The site on this bacterial TusA family sulfurtransferase posed a problem of mixed chemistry. A proline, a methionine and leucines offered nonpolar surface, but lysines, an aspartate and a cysteine-bearing loop lay close by, so a binder had to cover greasy side chains without stranding polar groups. All structures and effects described here came from computation, and none was measured experimentally.

The target sequence: MDLTNINPEQLLNTCGLTCPMPLLKTKKFLKGMKEGQILEIHGNDPGSKNDIPAWGNKNGNEFLGMSDIDDGVTRYFIKKG

The starting design, a three-helix minibinder of 69 residues: MSRRLRRRLQRIFARALARRRRRYERAVSEDGAEEFFIEIFRRLIRRYGPEMREFARIFLRQIRAVLHQ

Predicted structure:
């Protein structure tokens, strides 16, 4: 998936939080979103690189991809199912 | 609790989750996450004592706030 063509509806910043908090906040935030909407998540917790993709490919949602950016931050993209 | 101690206790907790990866993933996907973390902390408190109990109390407060909203 080419991440530069994704237009996320919502942004959730979890920087400063550690496993499992970024994932749990992502799960809670997605519950309030409409089907088809895309959530962009930012985090700087290394453990979330396993948690978010694994969870995002389950439970009816679709994990669209992730990329590392400056300052140890990773962006994750999930489409609400 | 000092920042150094918190980081050590967090690493211990992270390893406990890694050893129980399947159960952790299931617990987070379902409504059983709080009970799963309580069970883990009971084991860790037995092994690591009162500093882990303080860590667990703070952690569970945060988790309950997220899960019950």
């Amino acid at each position: 998936m080419d991440l530069t063509n994704i237009n996320p509806e919502q942004l959730l910043n979890t920087c400063g939080l550690t496993c499992p908090m970024p994932l749990l906040k992502t799960k809670k935030f997605l519950k309030g979103m409409k089907e088809g909407q895309i959530l962009e998540i930012h985090g700087n917790d290394p453990g979330s690189k396993n948690d978010i993709p694994a969870w995002g490919n389950k439970n009816g949602n679709e994990f669209l991809g992730m990329s590392d950016i400056d300052d140890g931050v990773t962006r994750y993209f999930i489409k609400k199912g | 609790m000092s920042r150094r101690l918190r980081r050590r206790l967090q690493r211990i907790f992270a390893r406990a989750l890694a050893r129980r990866r399947r159960r952790y993933e299931r617990a987070v996907s379902e409504d059983g996450a709080e009970e799963f973390f309580i069970e883990i902390f009971r084991r860790l408190i037995r092994r690591y004592g009162p500093e882990m109990r303080e860590f667990a109390r703070i952690f569970l407060r945060q988790i309950r706030a997220v899960l019950h909203q």

Each mutant was made from, and compared with, the best design up to that point, called the baseline.

## Mutant 1: positions 37, 63 and 66

Relative to the baseline, aspartate in place of Phe37, valine in place of Ile63 and alanine in place of Val66 greatly weakened the predicted association. Phe37, on helix 2, had rested on the target's Pro20. On helix 3, Ile63 had covered target Met21 and Leu24, and Val66 target Leu24 and Lys25. The mutant could not be placed reliably. Shrinking two side chains and bringing a charge to a nonpolar patch probably cost packing, though the effects could not be separated.

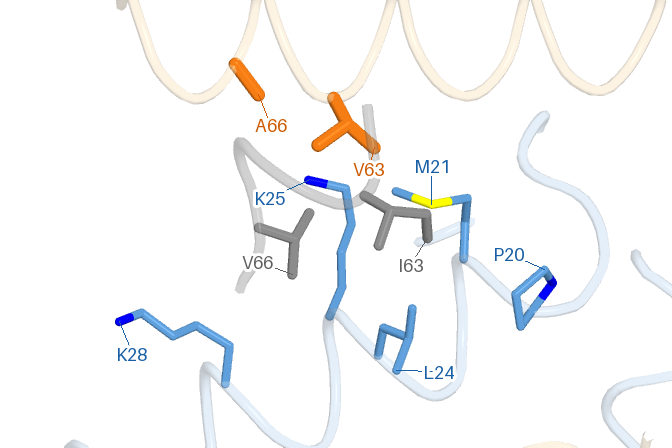
Alanine in place of Val66 and valine in place of Ile63, laid onto the baseline pose near target Met21, Leu24 and Lys25, with old side chains gray, new ones orange and target residues blue. Only one of the repeated predictions is pictured each time, with dashes for its possible hydrogen bonds; the description keeps to bonds found in a majority of the models.

## Mutant 2: positions 24 and 29

With tryptophan in place of Tyr24 and valine in place of Ser29, both on helix 1, the computed verdict was detrimental. Tyr24 had lain against target Pro20 and Asp51 and hydrogen-bonded to the latter, while Ser29 had bonded to target Asn59. The new binding geometry was uncertain, but both hydroxyls were gone, and either loss may have mattered.

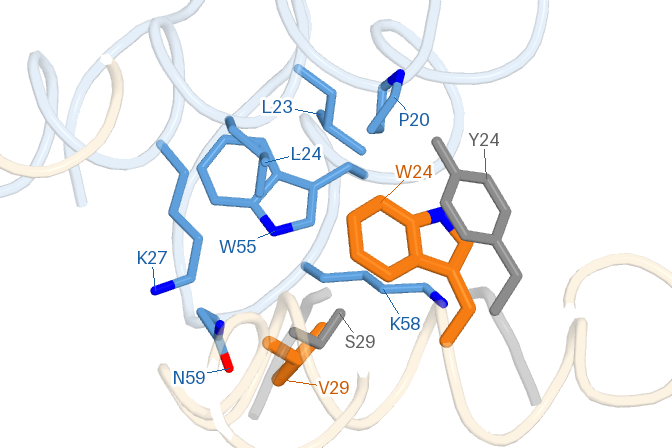
Tryptophan in place of Tyr24 and valine in place of Ser29, with target Pro20, Leu23 and Asn59.

## Mutant 3: position 37

Given leucine in place of Phe37, the mutant was expected to fall short of the baseline in binding. No dependable pose emerged. This lone replacement suggested that hydrophobicity was not enough beside the target's Pro20: a flat aromatic face stacks well on a proline ring, and leucine offers none.

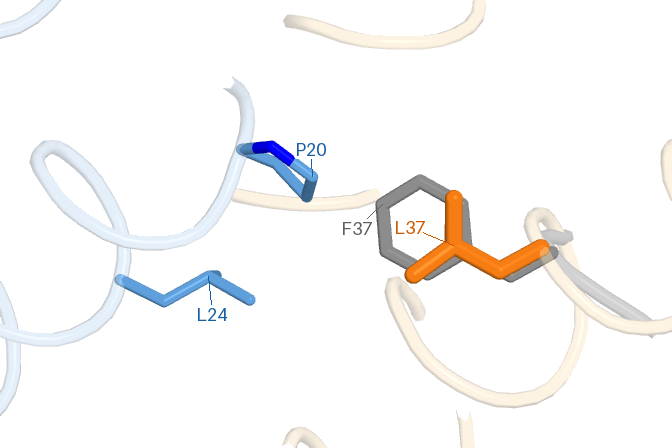
Leucine in place of Phe37, beside target Pro20 and Leu24.

## Mutant 4: positions 24, 37 and 62

Arginine in place of Tyr24, valine in place of Phe37 and valine in place of Gln62 sharply weakened the modelled association. Both rings had touched target Pro20, and Gln62, on helix 3, had leaned on target Met21. The mutant's placement was unresolved. Stripping two aromatics from the proline was a plausible cause, although valine at 62 may have contributed.

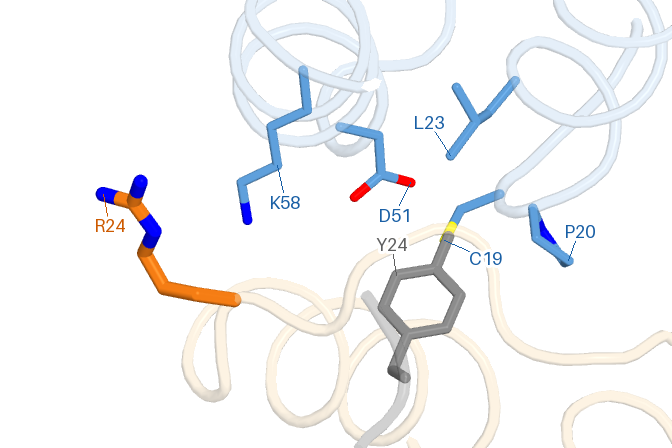
Arginine in place of Tyr24, laid onto the baseline pose near target Pro20, Leu23 and Asp51.

## Mutant 5: positions 10 and 30

Threonine in place of Gln10 together with serine in place of Glu30, both on helix 1, was predicted to be detrimental. Gln10 had hydrogen-bonded to the backbone of target Cys19, whereas Glu30 had only grazed target Lys27. Threonine has less reach, and both newcomers favor helices less, but without a trustworthy pose the cause remained open.

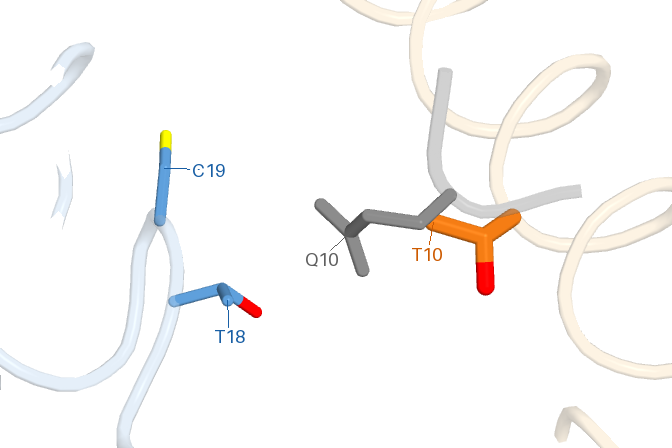
Threonine in place of Gln10, near target Thr18 and Cys19.

## Mutant 6: positions 25 and 29

With aspartate in place of both Glu25 and Ser29, the mutant was expected to roughly equal the baseline. Asp25, on helix 1, kept the salt bridge to target Lys58. Asp29 gave up the bond to target Asn59 and merely brushed that region. The binder's Tyr24 also lost hold of target Asp51, and its Val28 of target Leu23. The contacts did not explain why these losses cost so little.

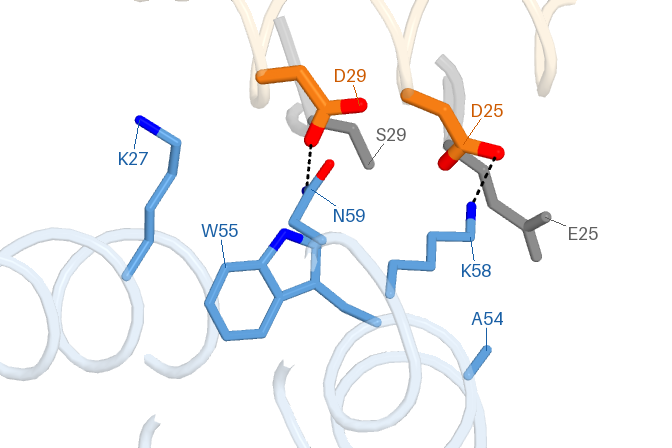
Aspartate in place of Glu25 and of Ser29, with target Lys27, Trp55, Lys58 and Asn59.

## Mutant 7: position 62

Compared with the baseline, tryptophan in place of Gln62 weakened the predicted association. Glutamine had packed against the target's Met21, and the mutant had no well-defined pose. Aromatic rings often pair well with methionine, but the rigid indole may have been too bulky here.

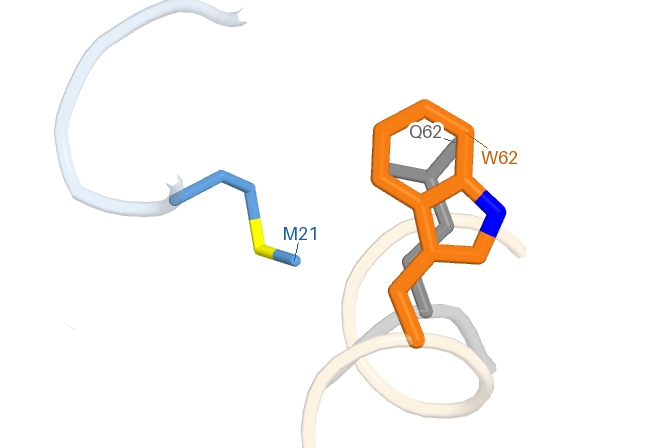
Tryptophan in place of Gln62, next to target Met21.

## Mutant 8: positions 14 and 59

For valine in place of Ala14 and arginine in place of Phe59, the computed verdict was strongly beneficial. On helix 1, Ala14 had made no lasting contact, but Val14 reached target Cys19. On helix 3, Phe59 had sat on target Pro20; Arg59 instead hydrogen-bonded to target Thr18 and to the backbone of both Thr18 and Cys19. A guanidinium group, with its several donors, suits a loop's exposed carbonyls.

Farther along helix 1, Tyr24 gained target Leu23, while Val28 and Ser29 engaged target Trp55, suggesting that the helix had seated more closely. Both replacements were carried into the new baseline.

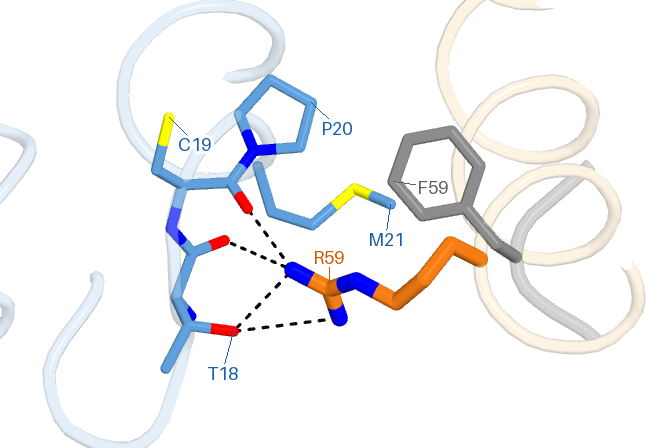
Arginine in place of Phe59, with target Thr18, Cys19, Pro20 and Met21.

## Mutant 9: positions 29 and 66

Given histidine in place of Ser29 and glutamine in place of Val66, binding was expected to fall below the baseline's. His29 still bonded to target Asn59 and packed against it, but lost serine's bond to target Trp55. Gln66 retained target Leu24 and Lys25 and added Met21, yet the backbone hydrogen bond to target Lys28 disappeared. The lost bonds, or an amide over nonpolar surface, may have outweighed the extra packing.

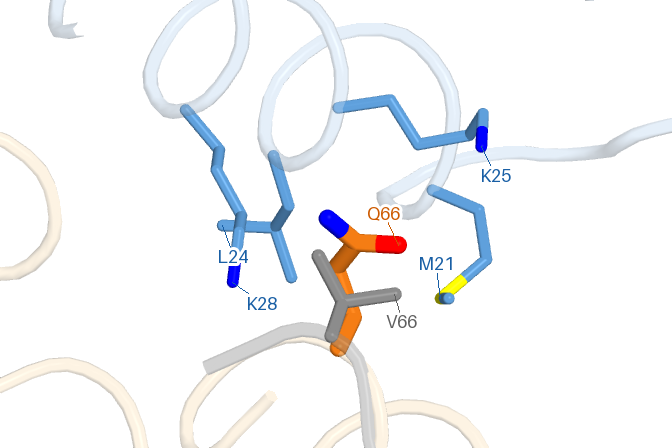
Glutamine in place of Val66, among target Met21, Leu24, Lys25 and Lys28.

## Mutant 10: positions 16, 20 and 32

Glutamate in place of Ala16, asparagine in place of Arg20 and arginine in place of Gly32 strengthened the predicted association. None of these binder positions, two on helix 1 and one on helix 2, touched the target consistently before or after, so contacts offered no explanation. An effect on the binder's own fold or charge distribution was conceivable. All three joined the baseline.

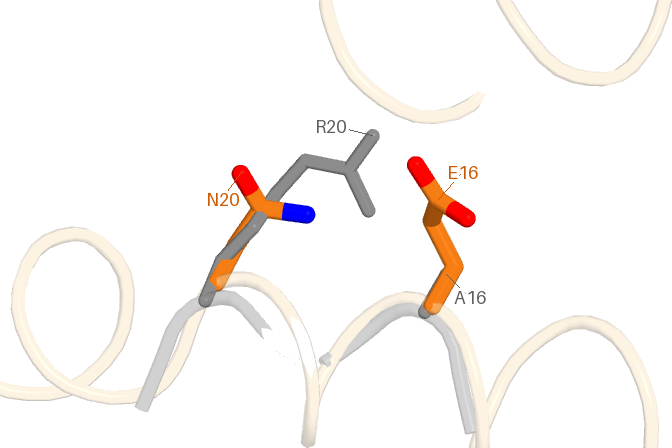
Glutamate in place of Ala16 and asparagine in place of Arg20, with no target residue near enough to draw.

## Mutant 11: position 65

Arginine in place of Ala65 came out as essentially inconsequential for computed binding. Neither side chain on this part of helix 3 held any contact with the target, so the added charge presumably stayed in solvent. The baseline kept alanine.

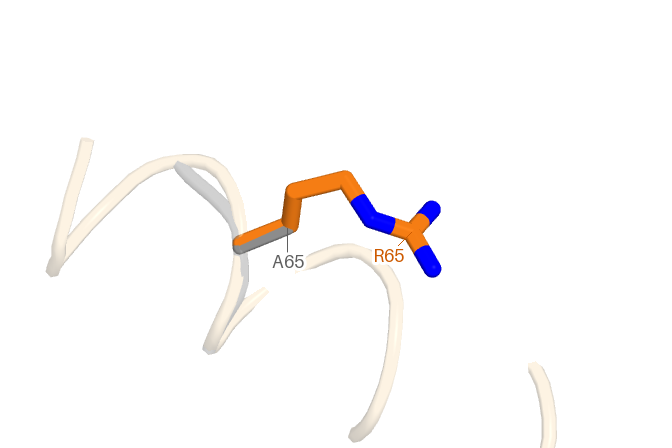
Arginine in place of Ala65, with no target residue within drawing range.

## Mutant 12: positions 24 and 62

With arginine in place of Tyr24 and glutamate in place of Gln62, the mutant was expected to fall far short of the baseline. Arg24 formed a salt bridge with target Asp51 but abandoned tyrosine's packing on target Pro20 and Leu23. The binder's Val28 lost target Leu23 and Leu24, and Ser29 its bond to target Trp55. Glu62 still lay on target Met21, now with a charge. The ion pair apparently could not repay the lost packing, though glutamate may have shared the blame.

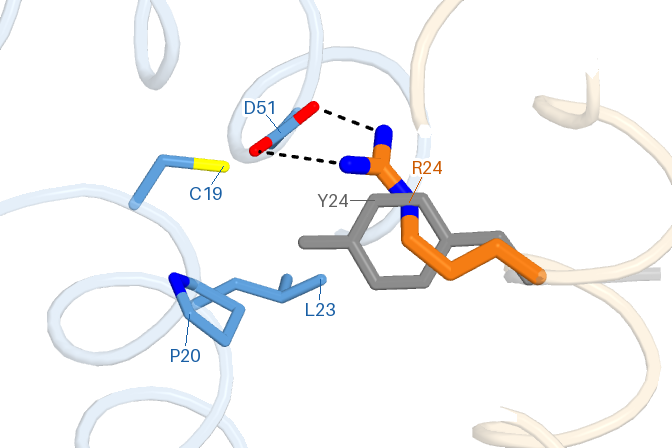
Arginine in place of Tyr24, with target Pro20, Leu23 and Asp51.

## Mutant 13: positions 25 and 63

Tryptophan in place of Glu25 and leucine in place of Ile63 left the predicted association about unchanged. Trp25 exchanged the salt bridge to target Lys58 for packing on target Ala54, Trp55 and Lys58. Leu63 kept target Pro20 and Leu24 and added Met21, and the binder's Asp31 paired with target Lys31. Gains and losses may have cancelled, and neither replacement was kept.

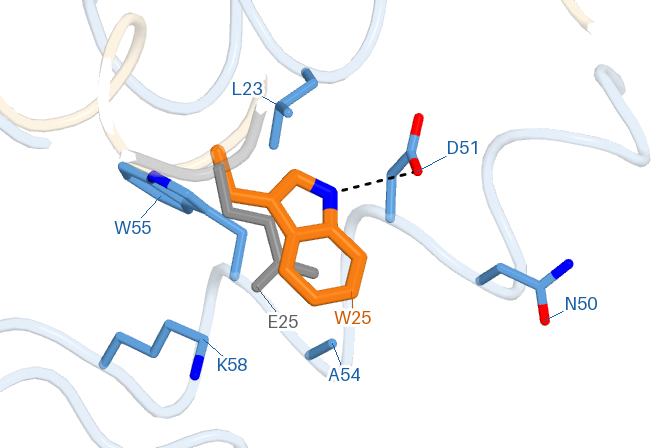
Tryptophan in place of Glu25, near target Ala54, Trp55 and Lys58.

## Mutant 14: position 25

For tyrosine in place of Glu25, the modelled verdict was beneficial. Glutamate had engaged only target Lys58. Tyrosine left that lysine, packed on target Leu23, Asp51, Ala54 and Trp55, and hydrogen-bonded to Asp51, while the binder's Arg59 picked up a bond to the backbone of target Thr18. A ring tipped with a hydroxyl seemed to suit this spot, covering nonpolar surface while satisfying a carboxylate that tryptophan had not engaged. This mutant became the baseline.

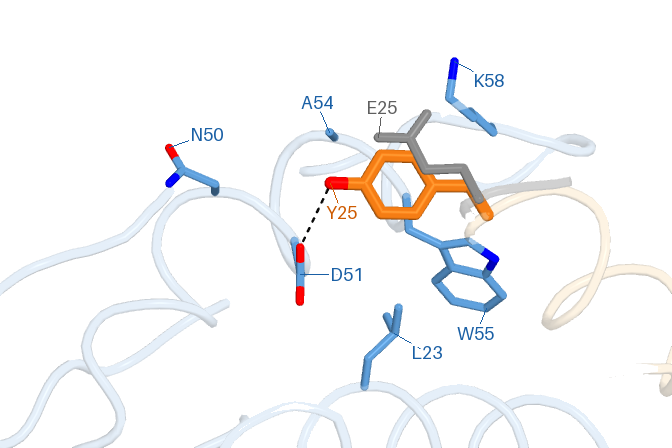
Tyrosine in place of Glu25, with target Leu23, Asp51, Ala54, Trp55 and Lys58.

## Mutant 15: positions 14 and 25

Given alanine in place of Val14 and leucine in place of Tyr25, the mutant was expected to bind about as well as the baseline. Ala14 scarcely reached target Cys19. Leu25 touched only target Asp51 and Ala54, both hydrogen bonds to Asp51 vanished, and binder Gln62 and Ile63 left target Met21. However, binder Gln10, Leu17 and Arg21 newly packed on target Thr18, Cys19 and Asn50, respectively, which may have compensated. Neither Val14 nor Tyr25 seemed indispensable, though both stayed.

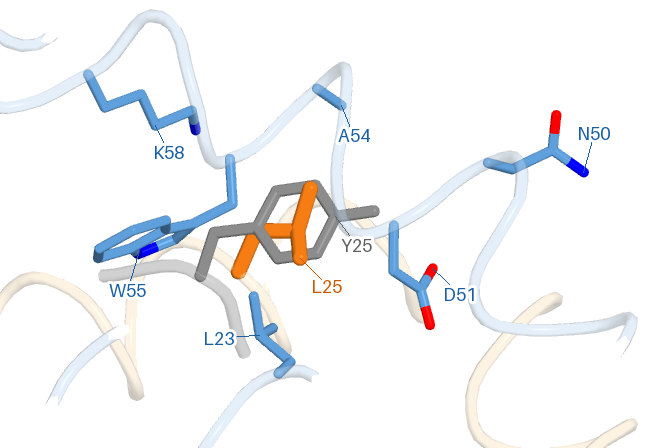
Leucine in place of Tyr25, with target Leu23, Asp51, Ala54 and Trp55.

## Mutant 16: positions 10 and 69

Relative to the baseline, leucine in place of Gln10 and glutamate in place of Gln69 made little difference to the predicted association. Leu10 traded the bond to target Cys19 for packing on target Thr18. Glu69, at the binder's C-terminus, kept its backbone bond to target Lys28 and added a salt bridge to target Lys25. Binder Arg59 lost a backbone bond to Thr18 but gained target Met21, which Ile63 released. These exchanges appeared to balance, and neither replacement was adopted.

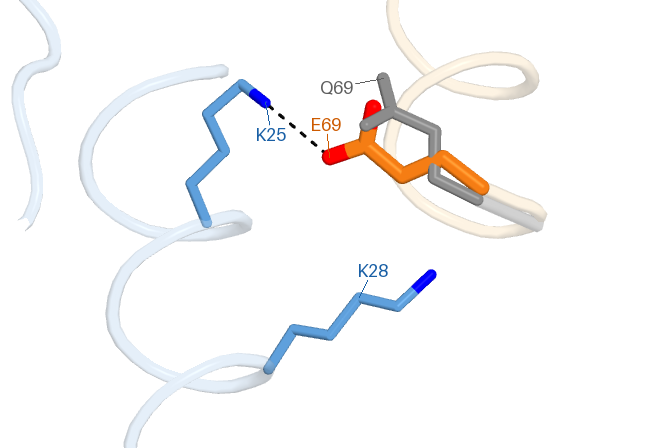
Glutamate in place of Gln69, beside target Lys25 and Lys28.

## What the predictions favored

The best design was mutant 14, carrying Val14, Glu16, Asn20, Tyr25, Arg32 and Arg59. It was predicted to bind far better than the starting design, through a confidently modelled interface.

Its sequence: MSRRLRRRLQRIFVRELARNRRRYYRAVSEDRAEEFFIEIFRRLIRRYGPEMREFARIRLRQIRAVLHQ

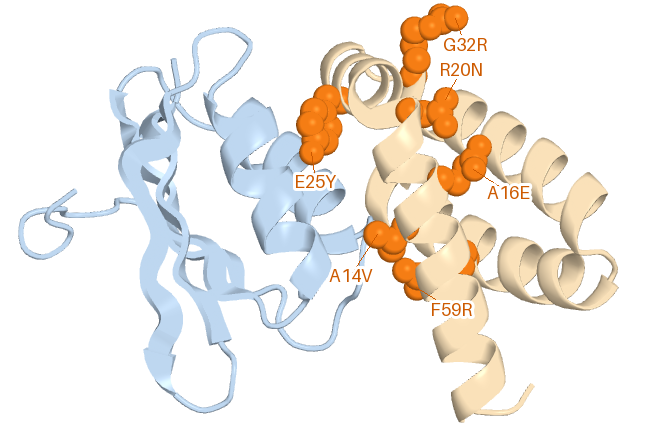
The whole final complex, with the target pale blue, the binder pale orange and side chains that differ from the start as orange spheres.

The predictions favored a nonpolar center over the target's Pro20, Met21, Leu23 and Leu24, supplied by the binder's aromatic Phe13, Tyr24 and Phe37 and aliphatic Val28, Ile63, Val66 and Leu67, with slender Gln62 alongside. Around it, they favored hydrogen-bond donors: arginine at 59 for the target's Thr18 and Cys19, introduced together with valine at 14; tyrosines at 24 and 25 for target Asp51; and a small serine at 29 for target Trp55 and Asn59.

They disfavored losing the ring at 37 or placing tryptophan at 62. Every mutant that replaced Tyr24 or Val66 also fared worse, though always with other replacements present. Mutants with new salt bridges brought no predicted gain, so charge pairing looked a poor substitute for close packing and well-placed hydrogen bonds.